Biochemist: The target is a DUF4180 domain-containing protein from Cytophagales.

Target sequence: MNHSLHNINGQVIAELHANGTIIRDAQQFLEIMMNLPADKMVIHQACIDESFFDLRSGLAGEILQKVVNYSRQLGIVGDFSSYESKSLRDFIRESNKSNTVVFVSTLGDALKRLSA

Starting nanobody, numbered sequentially along the chain: EVQLVESGGGVVQPGGSLRLSCAASGFTFSSNYMYWYRQAAGIERELIASIGTDGDTSYVKSVKGRFTISRDNSENTMYLQMNSLRAEDTGLYYCATFAFNRRIFILYLHWGQGTLVTVSS

This is the structural model for those sequences.
Amino acid sequence: MNHSLHNINGQVIAELHANGTIIRDAQQFLEIMMNLPADKMVIHQACIDESFFDLRSGLAGEILQKVVNYSRQLGIVGDFSSYESKSLRDFIRESNKSNTVVFVSTLGDALKRLSA
Amino acid sequence: EVQLVESGGGVVQPGGSLRLSCAASGFTFSSNYMYWYRQAAGIERELIASIGTDGDTSYVKSVKGRFTISRDNSENTMYLQMNSLRAEDTGLYYCATFAFNRRIFILYLHWGQGTLVTVSS
Repeated sequence: MNHSLHNINGQVIAELHANGTIIRDAQQFLEIMMNLPADKMVIHQACIDESFFDLRSGLAGEILQKVVNYSRQLGIVGDFSSYESKSLRDFIRESNKSNTVVFVSTLGDALKRLSA
Repeated sequence: EVQLVESGGGVVQPGGSLRLSCAASGFTFSSNYMYWYRQAAGIERELIASIGTDGDTSYVKSVKGRFTISRDNSENTMYLQMNSLRAEDTGLYYCATFAFNRRIFILYLHWGQGTLVTVSS
């Protein structure tokens, strides 16, 4: 598994590196999450299938459920401003009210949120 | 507190029909995506249909054309009309939605207790 480790305030955060999309369902996500050497992980938007951002697919809910069920934290780095669905924008805003699953525009912001 | 209560399950013969209902309370139903999942023995729950706030729907290939998801926002109820049932449709059927737990500030997927559908000869 290609990843970088970041040590922020004594907390280890794993940043996943991938060449294109490698997360296409919740089971693949779980396998990746459980194989990283940290309880806090960052992924980039391109690593995850675009259906994640289509609430009709159910993928977002299934992945967030895995994160919560295994007491982990997830940061997704990307550009979410182009999504027009009100439901998706509301979902992202509500998720960002906590530090469990955050959607942010930069790696630095992800690391700050996950180490808080 | 978010509550989802499924009903309408039962035993039917292949080719038969059932209509499932999901009564919802404890959240603003009209503002939430709603989902039907099913779980056959020995298999993880699988998404089978979804319906959005604008009434937009999606189905997995195995049920498309046979199942119809719908919602009545005035009754806070979601439905699944299941036609042309097959033995492989046997399983526990759950409704689901995203719920924000204000006490612990976590958005997570909330489930009903499920309703059993058995398709047998």

Structural biologist: Every structure and effect here is a prediction; nothing comes from measurement.

Biochemist: What do the binder swaps D56Y in CDR2 and L109N in CDR3 do?

Structural biologist: Predicted affinity is far lower, with no reliable pose. In the parent, binder D56 only grazes target R56, while L109 hydrogen-bonds through its backbone to target Q65. Asparagine keeps that backbone, so these contacts don't explain the loss.

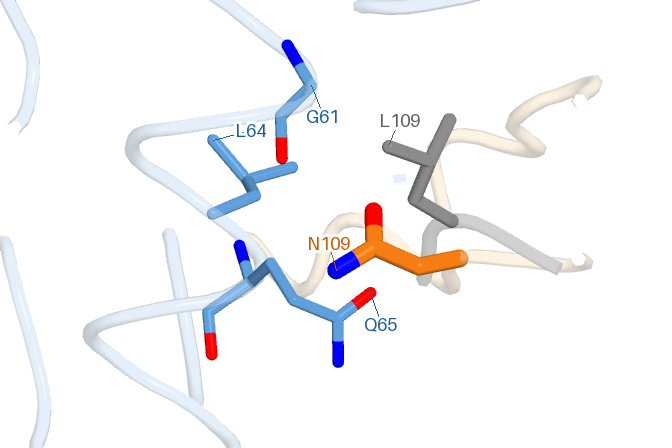
L109N overlaid on the parent's pose near target G61, L64 and Q65, with the old side chain gray, the new orange and target residues blue. Throughout, dashed lines are the polar contacts of just the one model drawn; the description keeps to bonds found in a majority of the models.

Biochemist: What about S50D in CDR2 with F98L in CDR3?

Structural biologist: This mutant has far lower predicted affinity and cannot be placed confidently. Binder S50 hydrogen-bonds to the backbone of target R56, and F98 lies against target A60, G61 and F91. Aspartate may suit that backbone poorly, or leucine may cover less surface than the ring.

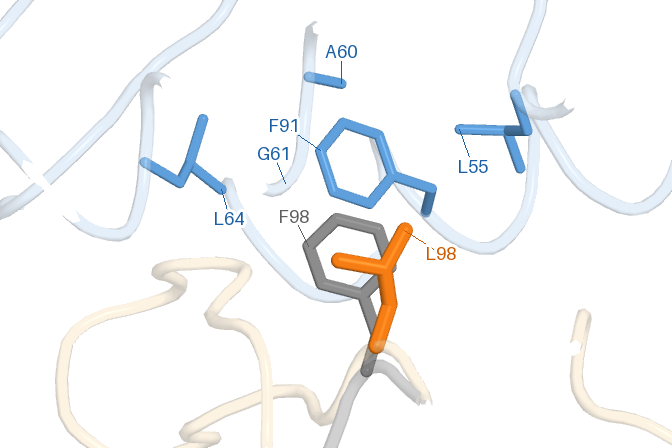
F98L on the parent's pose, beside target A60, G61 and F91.

Biochemist: And Y35G in CDR1 with S58G in CDR2?

Structural biologist: Predicted affinity is much lower, and the pose is uncertain. Glycine removes both the tyrosine that hydrogen-bonds to the backbone of target L55 and the serine resting on target R56. Either could matter.

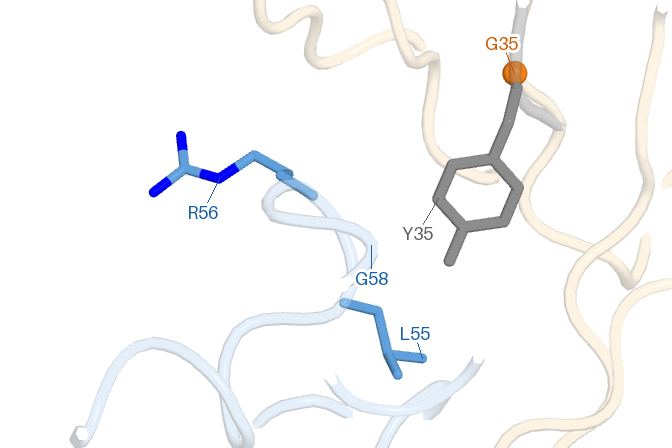
Y35G on the parent's pose, near target L55, R56 and G58.

Biochemist: How does Y35R fare with F105L in CDR3?

Structural biologist: It gives far lower predicted affinity and no dependable pose. Binder F105 bonds to target S98 through its backbone, which leucine retains. Suspicion therefore falls on flexible, charged arginine replacing the tyrosine that reaches target L55.

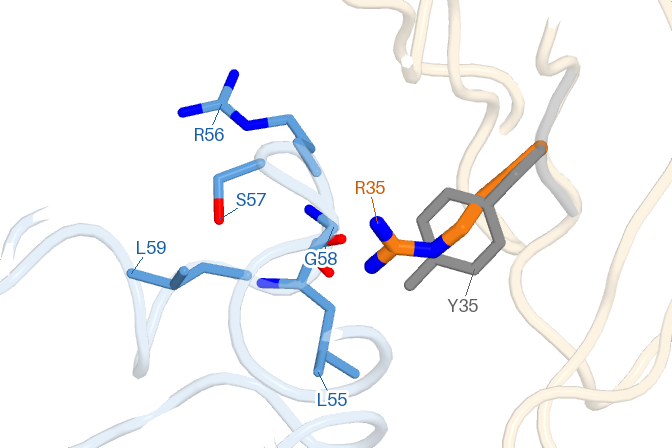
Y35R on the parent's pose, along target L55 to L59.

Biochemist: Suppose Y35G comes with I106F in CDR3?

Structural biologist: Again predicted affinity is far lower, without a clear pose. Glycine cannot supply the bond to target L55, and phenylalanine may crowd target V68, where binder I106 sits.

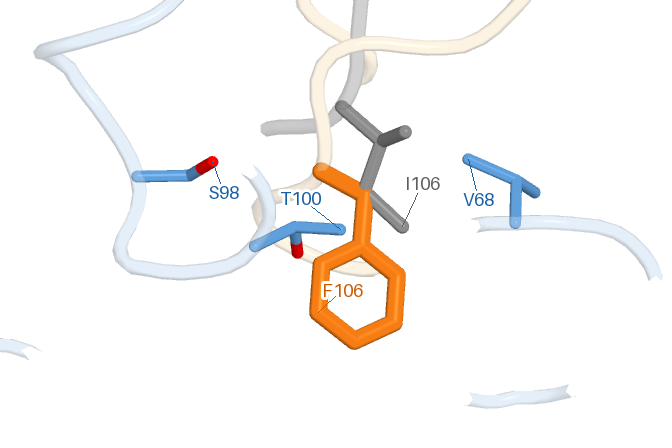
I106F near target V68, S98 and T100.

Biochemist: What happens with R103E and L109R, both in CDR3?

Structural biologist: Predicted affinity is lower, and no convincing pose emerges. Binder R103 has no consistent target contact, whereas L109 bonds to target Q65. A long, charged side chain may fit poorly there, though the charge reversal at 103 could contribute.

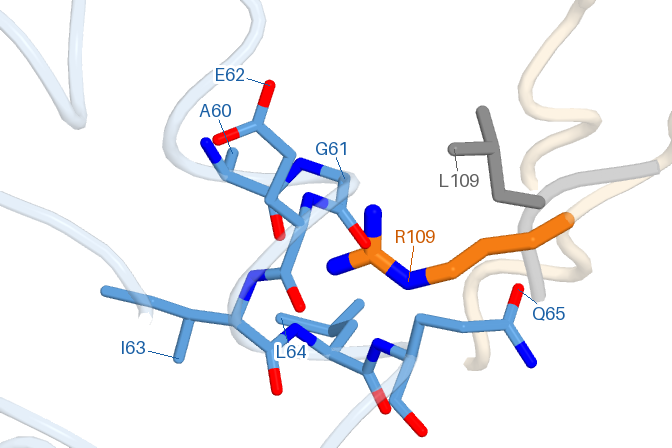
L109R on the parent's pose, near target G61, E62 and Q65.

Biochemist: And the CDR1 pair Y33F and Y35E?

Structural biologist: Much lower predicted affinity results, with the pose unresolved. Phenylalanine keeps the ring that meets target L55, R56 and S87, but glutamate probably cannot reproduce tyrosine's bond to the L55 backbone. Glycine, arginine and glutamate at binder position 35 all accompany large losses, although never as lone swaps.

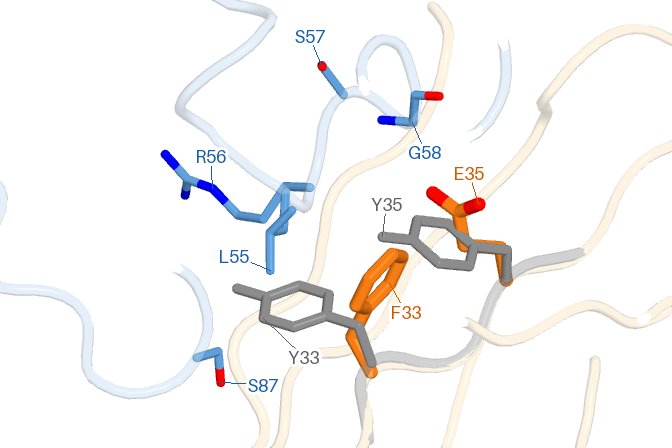
Y33F and Y35E on the parent's pose, near target L55, R56 and S87.

Biochemist: What comes of T57I in CDR2 and L107I in CDR3?

Structural biologist: Predicted affinity is essentially unchanged, so the starting design remains the parent. Either residue at 57 just brushes target R56. Binder I107 keeps target F91 and trades S95 for E94, while binder F98 gains target L55, apparently an even exchange.

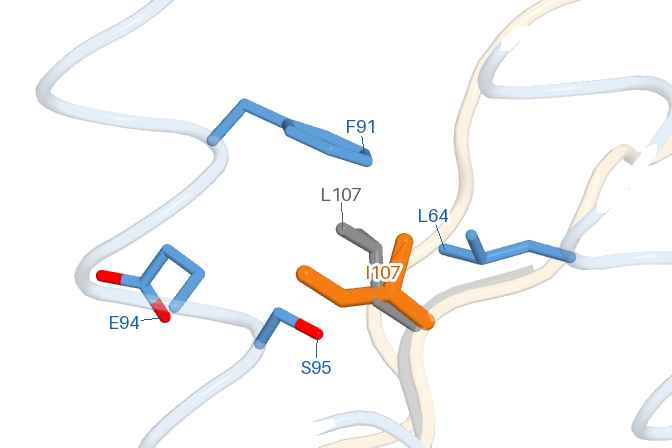
L107I beside target F91, E94 and S95.

Biochemist: How about F105K with I106V?

Structural biologist: Predicted affinity is higher, and this mutant becomes the parent. Binder K105 loses the backbone bond to target S98, but V106 keeps target V68 and adds T100, and binder Y35 now rests against target L55. Valine may fit better, or lysine may suit a loosely engaged position; the pair doesn't separate them.

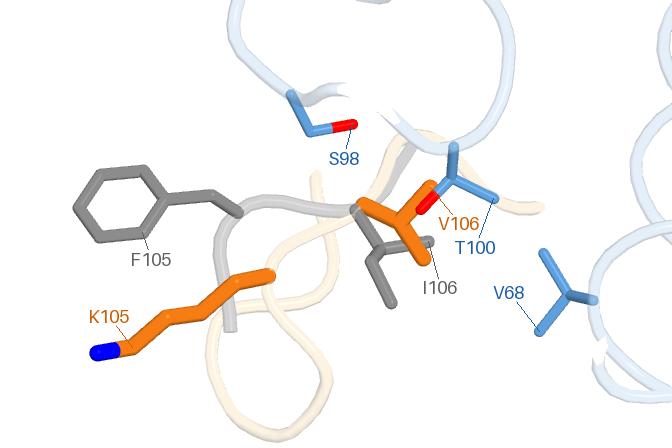
I106V and F105K near target V68, S98 and T100.

Biochemist: What does Y33F do alongside I104L in CDR3?

Structural biologist: The pair gives higher predicted affinity, and both swaps carry forward. Binder F33 still meets target L55, R56 and S87, so the hydroxyl seems dispensable, pointing to Y35E in the earlier loss. Binder L104 skims target V68 as isoleucine does, and L109 gains packing against target Q65. Neither swap clearly earns the credit.

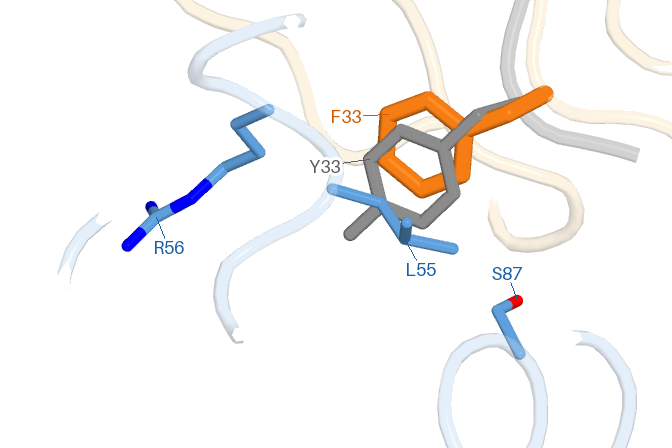
Y33F against target L55, R56 and S87.

Biochemist: And F33R with S58M?

Structural biologist: Predicted affinity is lower than the parent's. Binder R33 keeps target L55 and R56 but loses S87, and its charge may repel R56. Binder M58 still contacts that arginine, while S50 stops packing against it. Binder L109 gains a backbone bond to target Q65, evidently too little compensation.

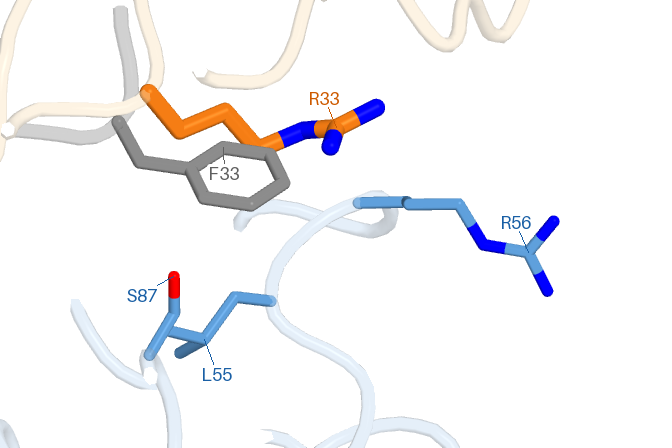
F33R beside target L55, R56 and S87.

Biochemist: What about S58D with L104Y?

Structural biologist: That also has lower predicted affinity. Binder D58 stays against target R56. Binder Y104 now presses on target V68, but V106 loses that contact, suggesting the large ring displaces a better-suited neighbour. Here too, binder L109 gains its backbone bond to target Q65.

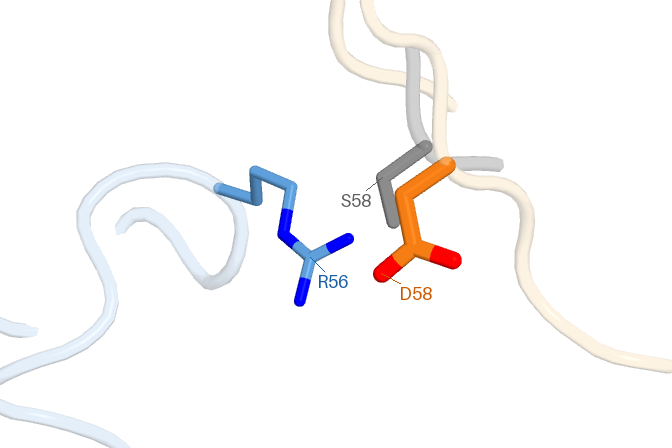
S58D next to target R56.

Biochemist: Suppose S58D comes with S31K in CDR1 and L107G?

Structural biologist: Predicted affinity is higher, making this the new parent. Position 31 has no steady target contact either way, and binder D58 only grazes target R56. Glycine gives up leucine's packing on target F91, E94 and S95, merely skimming L64 and F91.

Around it, binder F100 gains target E94, K105 makes a backbone bond to target S98, and Y108 trades target N69 for L64, while L109 stops packing on target Q65. Glycine may let CDR3 settle differently, but no swap is isolated.

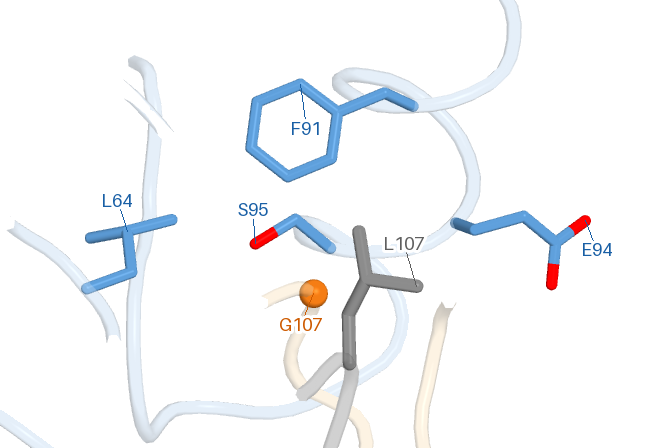
L107G near target L64, F91, E94 and S95.

Biochemist: What do S50L and D58A do in CDR2?

Structural biologist: They leave predicted affinity far lower, with no trustworthy pose. Leucine lacks serine's hydroxyl for bonding to the backbone of target R56 and may be too bulky. Alanine also removes a negative charge near that arginine.

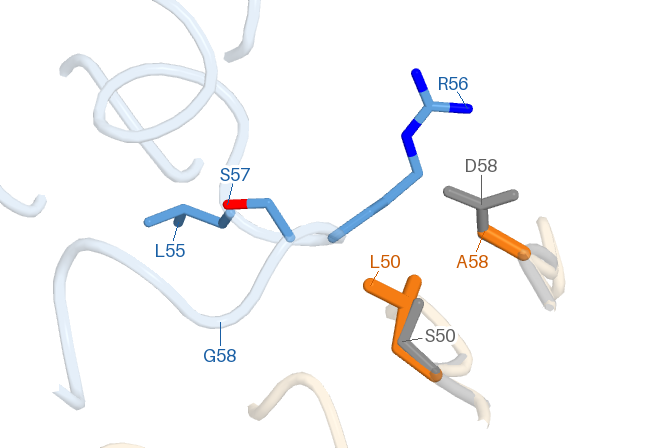
S50L and D58A on the parent's pose, near target L55, R56 and S57.

Biochemist: And K105Y, Y108I and L109Y together in CDR3?

Structural biologist: Predicted affinity is much lower. Binder Y105 loses the bond to target S98, and I108 keeps target V68 but drops L64 and Q65. Binder Y109 bonds to the backbone of target G58, giving up bonds to G61 and Q65. Framework W111 loses target Q65 too, so abandoning that glutamine plausibly contributes.

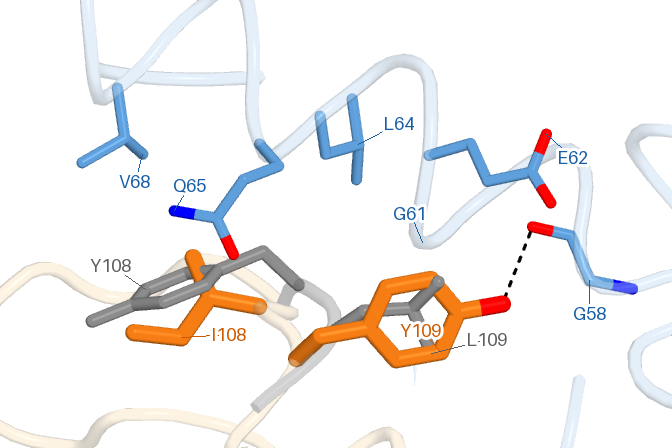
L109Y and Y108I near target G58, G61, Q65 and V68.

Biochemist: What about K105F with G107L?

Structural biologist: This mutant shows far lower predicted affinity and no settled pose. Leucine may obstruct the loop shape that glycine allows, and phenylalanine may disturb the contact with target S98. The starting design accommodates both residues, so their effect probably depends on the surrounding swaps.

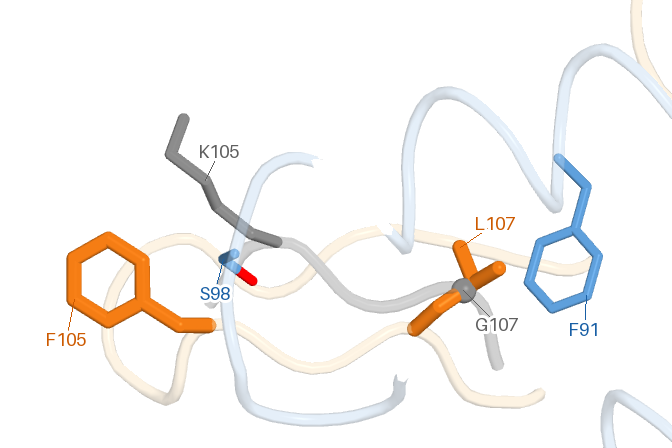
K105F and G107L on the parent's pose, near target F91 and S98.

Biochemist: Which design ranks best overall?

Structural biologist: The one carrying S31K, Y33F, S58D, I104L, F105K, I106V and L107G. Its predicted affinity is far higher than the starting design's, and its modelled interface is moderately confident.

Its sequence: EVQLVESGGGVVQPGGSLRLSCAASGFTFSKNFMYWYRQAAGIERELIASIGTDGDTDYVKSVKGRFTISRDNSENTMYLQMNSLRAEDTGLYYCATFAFNRRLKVGYLHWGQGTLVTVSS

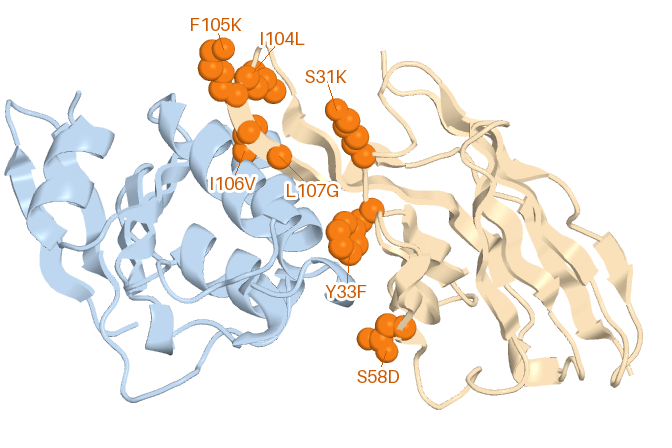
The final complex, with the target pale blue, the binder pale orange and side chains differing from the start as orange spheres.

Biochemist: So what does this target want from a binder?

Structural biologist: Around target L55 and R56, the predictions favor an aromatic ring at binder position 33, with Y35 and a small S50 bonding to the target's backbone. Binder F98 covers target A60, G61 and F91. From the framework, L47 rests on target S57, while Y37 and W111 bond to target E62 and Q65 respectively.

In CDR3 they favor, as a set, lysine at 105 by target S98, compact valine at 106 on target V68, glycine at 107, tyrosine at 108 across target L64, Q65 and V68, and leucine at 109, its backbone bonded to target G61 and Q65.

They disfavor replacing binder Y35, S50, F98 or L109, arginine at 33, and large rings at 104 to 106. Each of those warnings rests on swaps made in combination.